Designing a nanobody against a bacterial CoA-binding domain-containing protein

Target sequence: MWTAPDDATIAQILRDTKTIAIVGVSANPDRPSHGVYRYLAEHSPYRIFLVNPTISELDGKTVYPSLDALPETPDVVDVFRRPEELAGIAQEAIDIGARTLWFQLDLVDLDAANKATEAGLQVVMDRCTEIEFARLGPH

Starting nanobody, numbered sequentially along the chain: EVQLQASGGGLVQAGGSLRLSCAASRSIRFYLYSGWYRQAPGKQRELVASIYFGDSTKYPDSVKGRFAISRDNAENTVYLQMNSLKPEDTAVYYCNTINSYDEEFWGQGTQVTVSS

This is the structural model for those sequences.
């Protein structure tokens, strides 16, 4: 049964993370997914993978069509996708063995969260990785 | 239903100031992006201010130094402070936000009229 993580747990996730996959990253600089990518690229120690089947490159970096196309398993799967896609992305995160499944603001799917939790993933929902990193992330 | 409401418009003399507010219902939170736009009769809608999380703001040259966008997350409200107003600033002003999966939410506009 999934329960919302407390600040100590979120801080631990952010401290332990080395790699993050931003699923649904946009090339449009006015979109939240782009802004979060740029923020984390600039302020975090994380290696960032970009995932979006509709684009192939951003800032000279490869954009992968799916999580299973990534060259390594990310620690965090950071999701900027429509609610109806969350269950499928959760299953992909489980299948590749990610450590954390993270649904961005207003993205909640309790069944998907329960499945990922039962599979051993930590799950964060309805939170922004940029906001939480600024608040609780490592220096 | 999506509800953004822009308010605070009115009639003001040139050189005056106005503060516009954009409020959202409890089901909508202002996300990483919020913007203010304006549209004068017969003209295209144009961006006048945007704010990104962490105080990153953008303004076109026509309003830079005169307009300031800000956000109050506790009140779920975005503001536009307009100073040194000119007759050319007369327009209907609109606010928006964009959520985590690229849905745009727009409010009804508020009229700003700047007289000489």
């Amino acid at each position: 049964m999934w329960t919302a993580p407390d600040d100590a747990t979120i801080a631990q996730i952010l401290r332990d993370t080395k790699t993050i996959a931003i699923v649904g990253v946009s090339a449009n600089p006015d979109r939240p997914s782009h802004g979060v990518y740029r923020y984390l690229a600039e302020h975090s120690p994380y290696r960032i993978f970009l995932v979006n089947p509709t684009i192939s490159e951003l800032d000279g970096k490869t954009v992968y069509p799916s999580l299973d196309a990534l060259p390594e398993t990310p620690d965090v799967v950071d999701v900027f996708r429509r609610p109806e896609e969350l269950a499928g992305i959760a299953q992909e995160a489980i299948d590749i063995g990610a450590r954390t499944l993270w649904f961005q603001l207003d993205l909640v799917d309790l069944d998907a969260a329960n499945k990922a939790t039962e599979a051993g993933l930590q799950v964060v929902m309805d939170r922004c990785t940029e906001i939480e990193f600024a608040r609780l992330g490592p220096h | 239903e999506v509800q953004l409401q822009a308010s605070g418009g009115g009639l003001v003399q040139a050189g005056g100031s106005l503060r516009l507010s954009c409020a959202a219902s409890r089901s909508i939170r202002f996300y990483l992006y919020s913007g203010w736009y304006r549209q004068a009769p017969g003209k295209q809608r144009e961006l006048v201010a945007s704010i990104y999380f962490g105080d990153s703001t953008k303004y076109p040259d026509s309003v830079k130094g005169r307009f300031a966008i800000s956000r109050d997350n506790a009140e779920n409200t975005v503001y536009l402070q307009m100073n040194s107003l000119k007759p050319e600033d007369t327009a209907v002003y609109y606010c928006n936000t964009i959520n985590s999966y690229d849905e745009e939410f727009w409010g009804q506009g508020t009229q700003v009229t700047v007289s000489s």

All structures and binding outcomes here come from computed models of the complex, not from measurements.

The first mutant combines Y52V in the nanobody's CDR2 with D102W in CDR3. Y52 lies against target G35 and E130, hydrogen bonding to E130 and the nearby backbone, while D102 forms a salt bridge with target R31. Predicted binding is greatly reduced, and the starting design remains the parent sequence. No reliable complex emerges, so losing either the ring or the charge pair could be responsible.

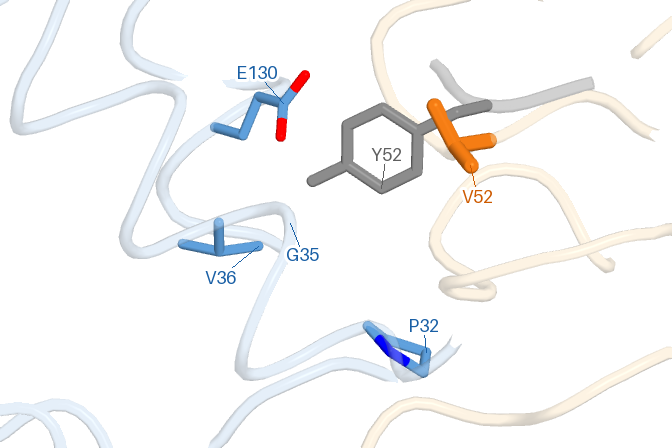
Y52V laid onto the earlier design's pose, with the old side chain gray, the new one orange, and target P32, G35, V36 and E130 blue. The close-ups each come from a single predicted structure, whose polar contacts are dashed; the text counts only contacts that most of the models share.

Next, Y52F removes the hydroxyl from the same ring, and K58R replaces a CDR2 lysine that only grazes target D30. Predicted binding is improved, and this becomes the parent sequence. F52 rests on target D30, R31 and G35, while R58 lies against target P29 and forms a salt bridge with D30. Binder S50 also gains a hydrogen bond to D30. A firmer hold on this target loop probably outweighs the tyrosine's lost hydrogen bonds, though the credit cannot be divided between the mutations.

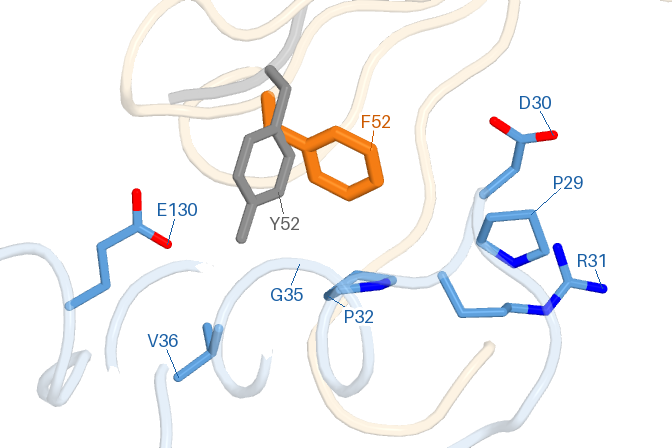
Y52F among target P29, D30, R31, G35 and E130.

Y33H changes a CDR1 tyrosine that covers target D30 and P32, and R58N replaces the arginine paired with D30. The mutant is a poorer predicted binder and is dropped. H33 hydrogen bonds to the D30 backbone but leaves P32, and the short, neutral N58 makes no lasting contact. Binder S50 and F52 also let go of D30, suggesting that the contacts around this aspartate support one another.

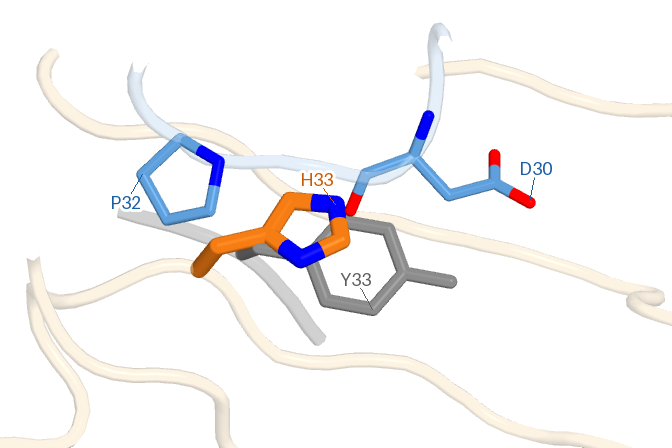
Y33H beside target D30 and P32.

Two conservative CDR3 mutations follow, I98L and S100T. I98 sits against target R31 and P32, and S100 hydrogen bonds to the backbone of target L105. The predicted effect is negative, so the parent sequence stays. L98 keeps the same partners, and T100 retains the hydrogen bond while adding contact with target Q104 and L105. These contacts do not explain the decline.

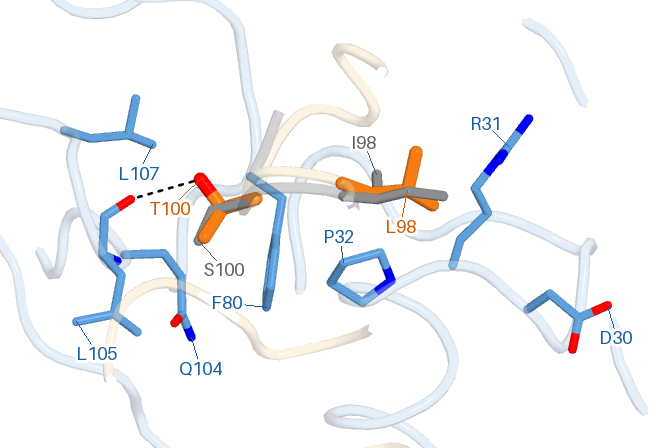
S100T and I98L with target R31, P32, Q104 and L105.

In CDR1, L32W enlarges a leucine nestled among target P32, L105 and C128, while Y33R replaces the ring over target D30 and P32. The pair is predicted to diminish binding and is not kept. R33 retains the tyrosine's partners, but W32 leaves the leucine's site for target D106, and binder D102 loses its salt bridge. Tryptophan may be too bulky for this nonpolar patch.

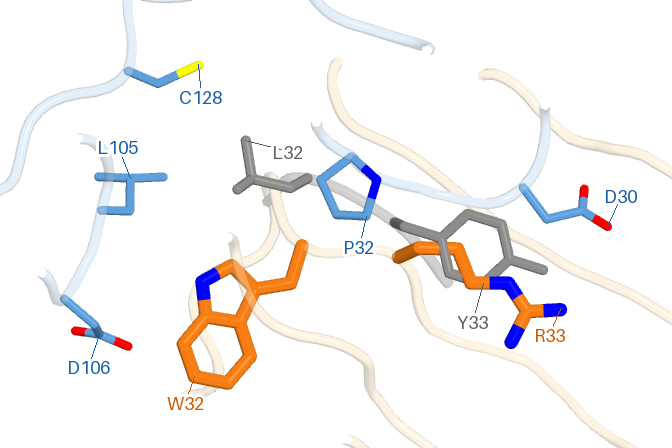
L32W and Y33R with target D30, P32, L105, D106 and C128.

R29S, Y33A, R58K and Y101W arrive together. R29 in CDR1 only brushes target L105 and D126, Y33 and R58 hold the target's D30 loop, and Y101 in CDR3 lies across target R81, R82, P83 and L107. Predicted binding is reduced, and the mutant is set aside. W101 keeps the tyrosine's contacts and K58 still pairs with D30, but S29 is out of contact and A33 reaches only target P32. Binder S50 and D102 lose their bonds to D30 and R31, so a looser grip on that loop is a plausible cause.

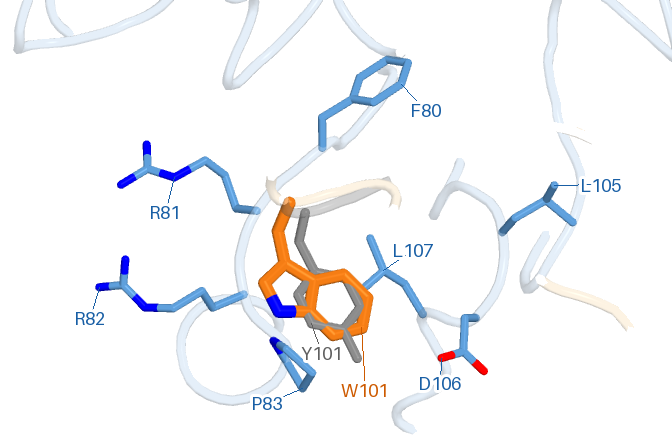
Y101W against target R81, R82, P83, D106 and L107.

Another mutant carries Y31V, Y33V, N99Y and Y101D. Binder Y31 just reaches target I131, and N99 skims target P32 and D106, whereas Y33 and Y101 rest firmly on the target's D30 and R81 loops. It is a far poorer predicted binder and is discarded. The modelling finds no dependable pose. Removing both well-seated rings may be too costly, but no single mutation can be blamed.

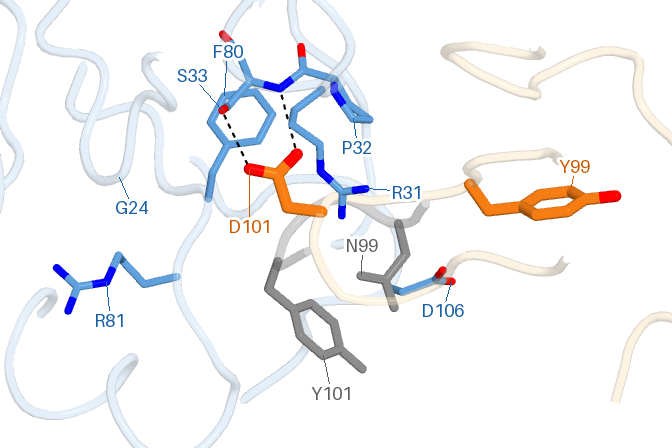
Y101D and N99Y with target R31, P32, F80, R81 and D106.

Back in CDR2, F53P replaces a ring lying on target E130 and I131, and G54L adds a side chain where glycine has no stable contact. The pair is predicted to boost binding and is carried forward in the parent sequence. P53 keeps both partners, while L54 reaches target Y39, E130 and A134. The leucine probably buries additional helix surface, and proline may stiffen the binder's loop, though neither is tested alone.

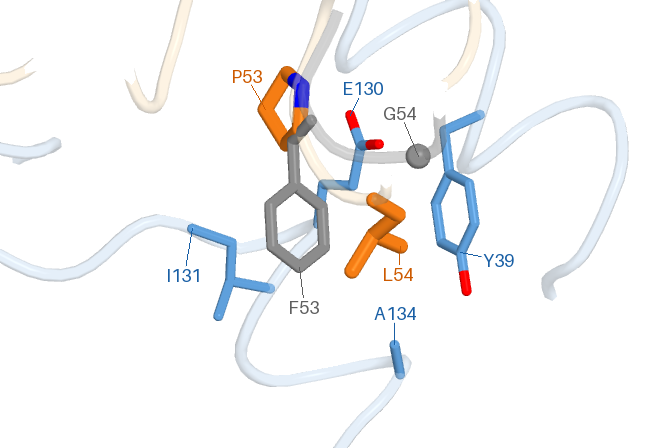
F53P and G54L against target Y39, E130, I131 and A134.

F30L in CDR1 and S56T in CDR2 alter residues that make no consistent contact with the target. Predicted binding is essentially unchanged, and the parent sequence is retained. Neither new side chain engages the target, which likely explains the indifference.

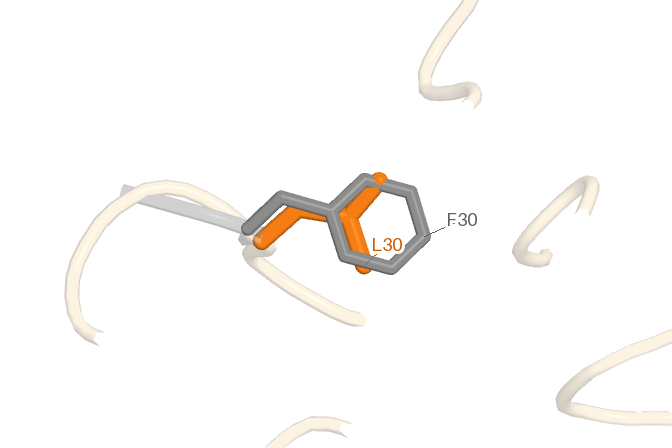
F30L, with no target residue close enough to be drawn.

L32F, L54Q, Y101L and D102Q span all three binding loops. L32 occupies the patch by target L105 and C128, L54 meets the helices at target Y39 and A134, and Y101 covers target R81 to P83. D102 only lightly touches target R31 and P32 in this parent sequence. The predicted effect is strongly negative, and the mutations are dropped. With no trustworthy pose, the cause is uncertain, although disturbing several anchors at once could account for it.

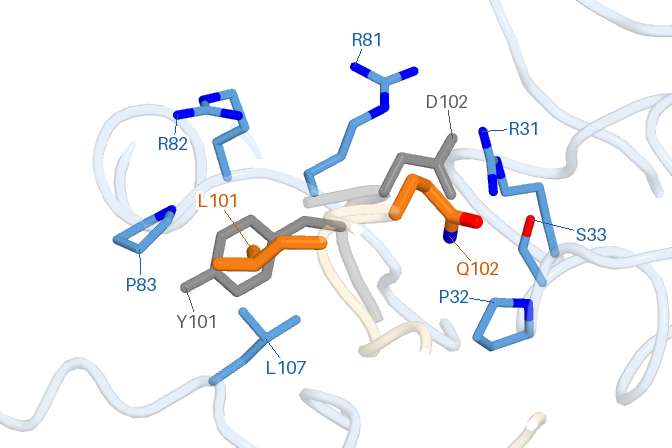
Y101L and D102Q with target R31, P32, R81, R82, P83 and L107.

F52Y returns a hydroxyl to the ring on target D30 and G35, alongside I98Q, N99I and D102Y. Binder I98 rests on target R31 and P32, and N99 and D102 sit at the fringe of the same loop. Predicted binding is sharply reduced, leaving the parent sequence in place. Y52 hydrogen bonds to the backbone of target P29, Q98 bonds to D30 and R31, Y102 leans on R31, and I99 remains marginal. However, binder S50 releases D30 and R58 leaves P29. The new hydrogen bonds apparently fail to compensate for the disturbed arrangement and the missing negative charge.

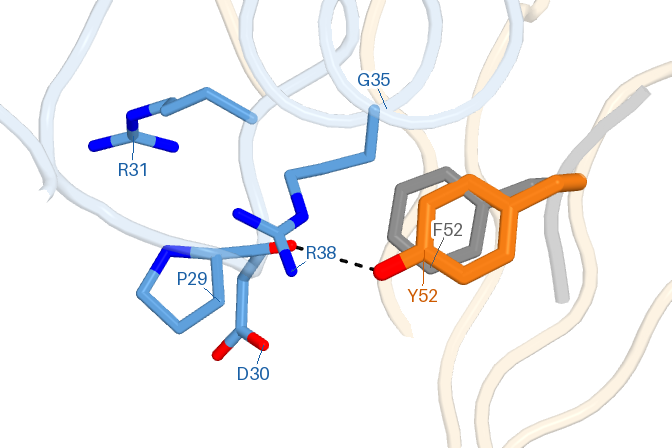
F52Y near target P29, D30, R31, G35 and R38.

F52D puts an acid in place of the ring on target D30 and G35, and S100A removes the hydroxyl bonded to the backbone of target L105. This is a poorer predicted binder and is not adopted. D52 sits near target E130, where like charges may repel, and binder Y33 and S50 lose contact with D30. A100 only skims target F80, Q104, L105 and L107.

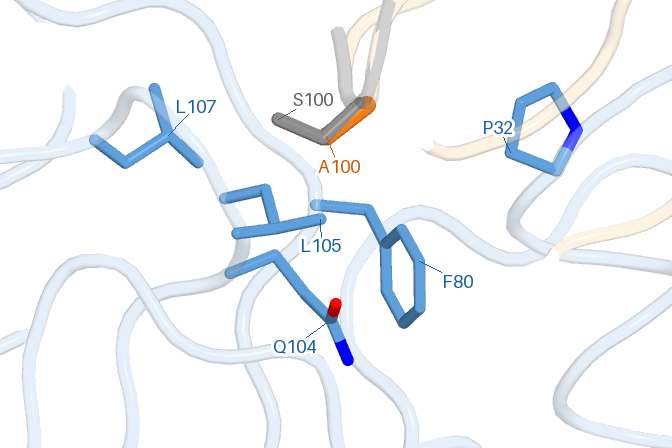
S100A near target F80, Q104, L105 and L107.

S100A now appears with R29E, Y31L and S34M in CDR1. In the parent sequence, S100 bonds to the target's L105 backbone, R29 forms salt bridges with target D106 and D126, Y31 grazes target L105 and I131, and S34 has no regular partner. Predicted binding is improved, making this the new parent sequence. A100 settles against target L107, and binder R26 takes over the salt bridge to D106. E29 scarcely touches the target, and L31 and M34 have no steady contacts, so the gain is hard to assign. The serine's hydrogen bond seems dispensable, which points to F52D as the likelier problem in the previous mutant.

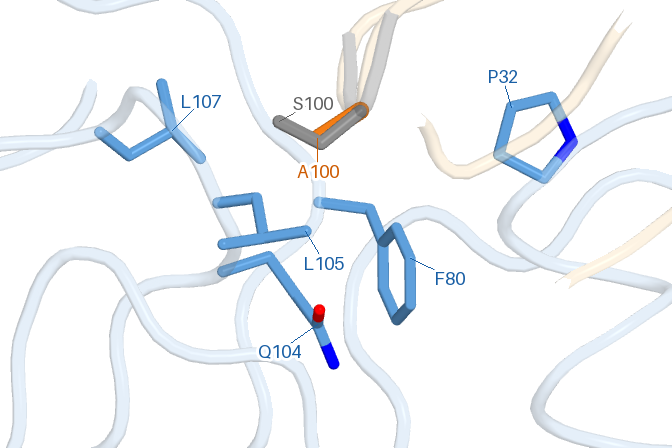
S100A with target P32, Q104, L105 and L107.

F52Y is paired with D102R, altering the ring on target D30 and G35 and reversing the charge that bridges to target R31. The combination is predicted to diminish binding greatly and is rejected. R102 now lies against another arginine, R31, and probably repels it. Y52 again bonds to the target's P29 backbone while binder S50 loses D30 and R58 loses P29, a recurrence suggesting that the hydroxyl unsettles its neighbors.

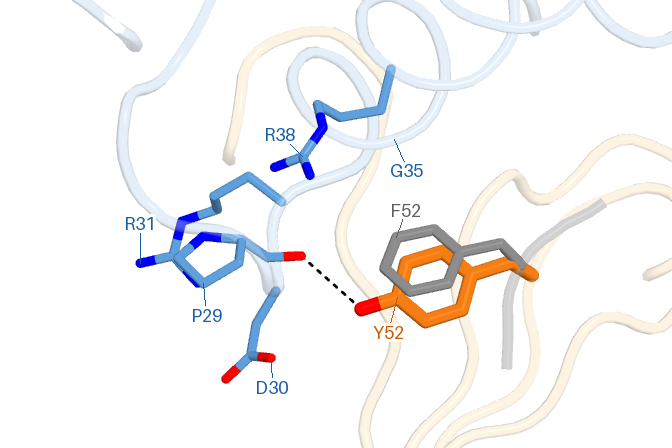
F52Y with target P29, D30, R31 and G35.

L32Y, S50N, Y101V and D102W come next. L32 fills the patch at target P32, L105 and C128, S50 hydrogen bonds to target D30, Y101 spans target R81 to P83 and L107, and D102 pairs with target R31. Predicted binding is much reduced, so the parent sequence stands. Y32 gains hydrogen bonds to target Q104 and the L105 backbone, but N50 loses D30, V101 reaches only R81 and R82, and W102 touches R31 without a salt bridge. Binder Y33, L47 and F52 also leave D30. Local gains at position 32 seem unable to offset these wider losses.

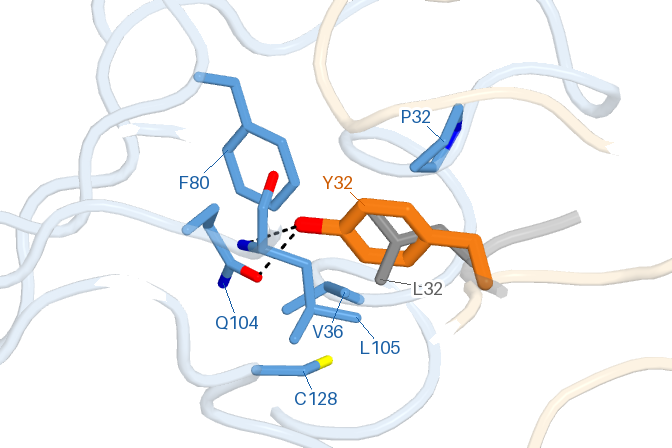
L32Y among target P32, F80, Q104, L105 and C128.

R26Y replaces the CDR1 arginine paired with target D106, and Y101W enlarges the ring on target R81, R82, P83 and L107. The predicted effect is neutral, and neither is carried forward. Y26 loses contact, while W101 keeps the tyrosine's partners and adds D106. The salt bridge may matter little, or the larger ring may make up for it.

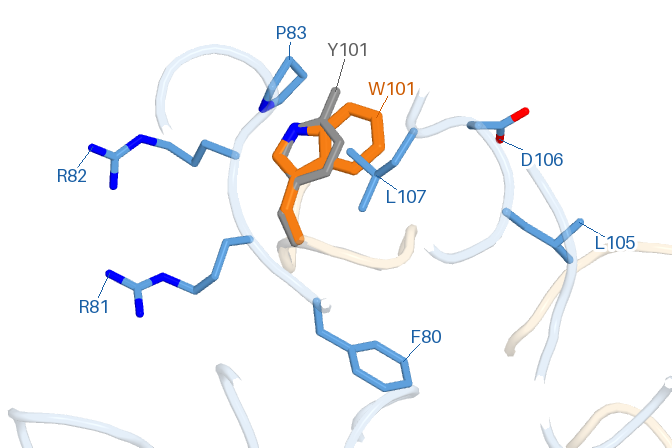
Y101W across target R81, R82, P83, D106 and L107.

Y101Q exchanges that same ring for an amide, and D102E lengthens the acid paired with target R31. Predicted binding stays about level, with the parent sequence kept. Q101 touches only target R82 and P83, while E102 preserves the salt bridge. An aromatic ring at 101 thus appears optional, and an acid of either length seems to serve at 102.

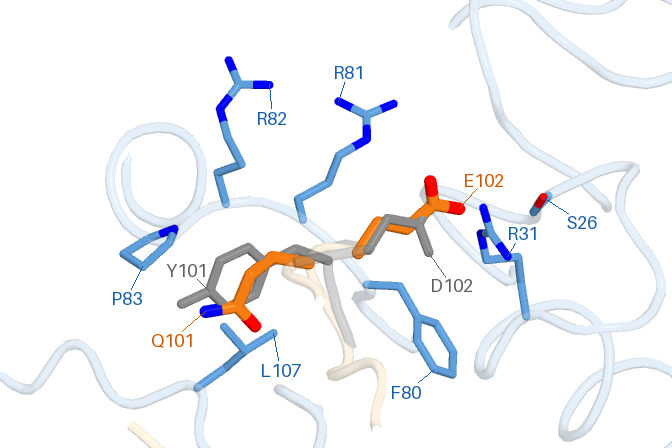
Y101Q and D102E with target R31, R81, R82 and P83.

F30Y adds a hydroxyl to a ring that now rests on target L105, and L54K replaces the leucine on target Y39, E130 and A134. Predicted binding is effectively unchanged, and the parent sequence holds. Y30 makes only glancing contact, while K54 keeps the leucine's partners and its backbone hydrogen bonds to E130. Lysine's long hydrocarbon stem probably substitutes for leucine.

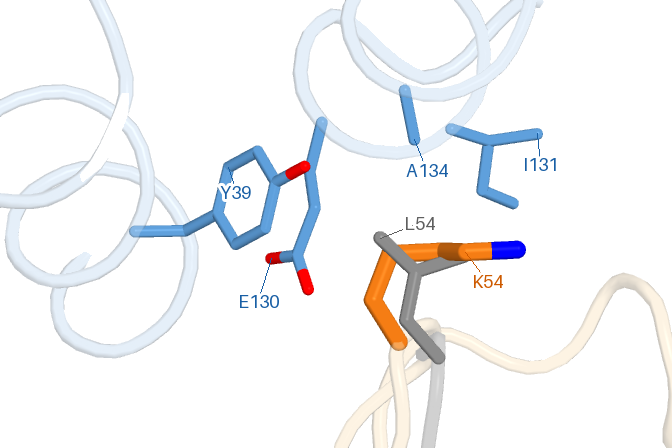
L54K against target Y39, E130, I131 and A134.

The best design overall carries R29E, Y31L, S34M, Y52F, F53P, G54L, K58R and S100A. It is a far better predicted binder than the starting nanobody, with a confidently modelled interface.

Final sequence: EVQLQASGGGLVQAGGSLRLSCAASRSIEFLLYMGWYRQAPGKQRELVASIFPLDSTRYPDSVKGRFAISRDNAENTVYLQMNSLKPEDTAVYYCNTINAYDEEFWGQGTQVTVSS

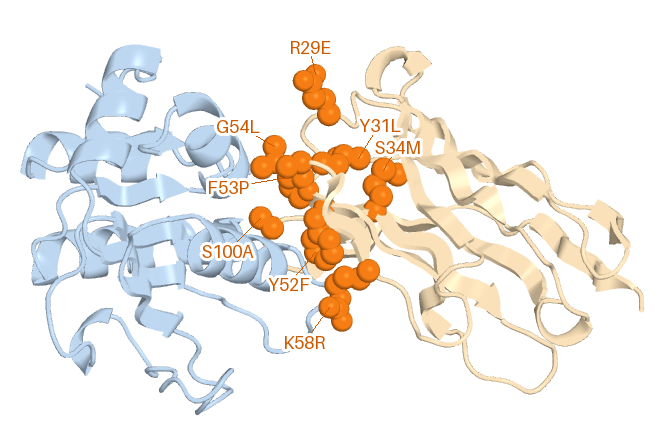
The whole final complex, with the target pale blue, the binder pale orange and side chains that differ from the start as orange spheres.

The predictions favor a binder that surrounds the target loop from P29 to P32. Binder Y33, S50, F52 and R58 offer target D30 aromatic rings, a hydrogen bond and a positive charge, while I98 covers R31 and P32 and the acids at 102 and 104 pair with R31. Every mutant lacking an acid at 102 is a much poorer predicted binder, although each also carries other mutations.

Around this center, the models favor leucine at 32 against target L105 and C128, proline at 53 with leucine or lysine at 54 against the helices, and alanine at 100 beside target L107. Position 101, facing target R82 and P83, accepts tyrosine, tryptophan or glutamine. With the caution that mutations come in groups, the predictions argue against aromatic residues at 32, replacing Y33, departing from phenylalanine at 52, and giving up the hold on target D30 and R31 for new hydrogen bonds.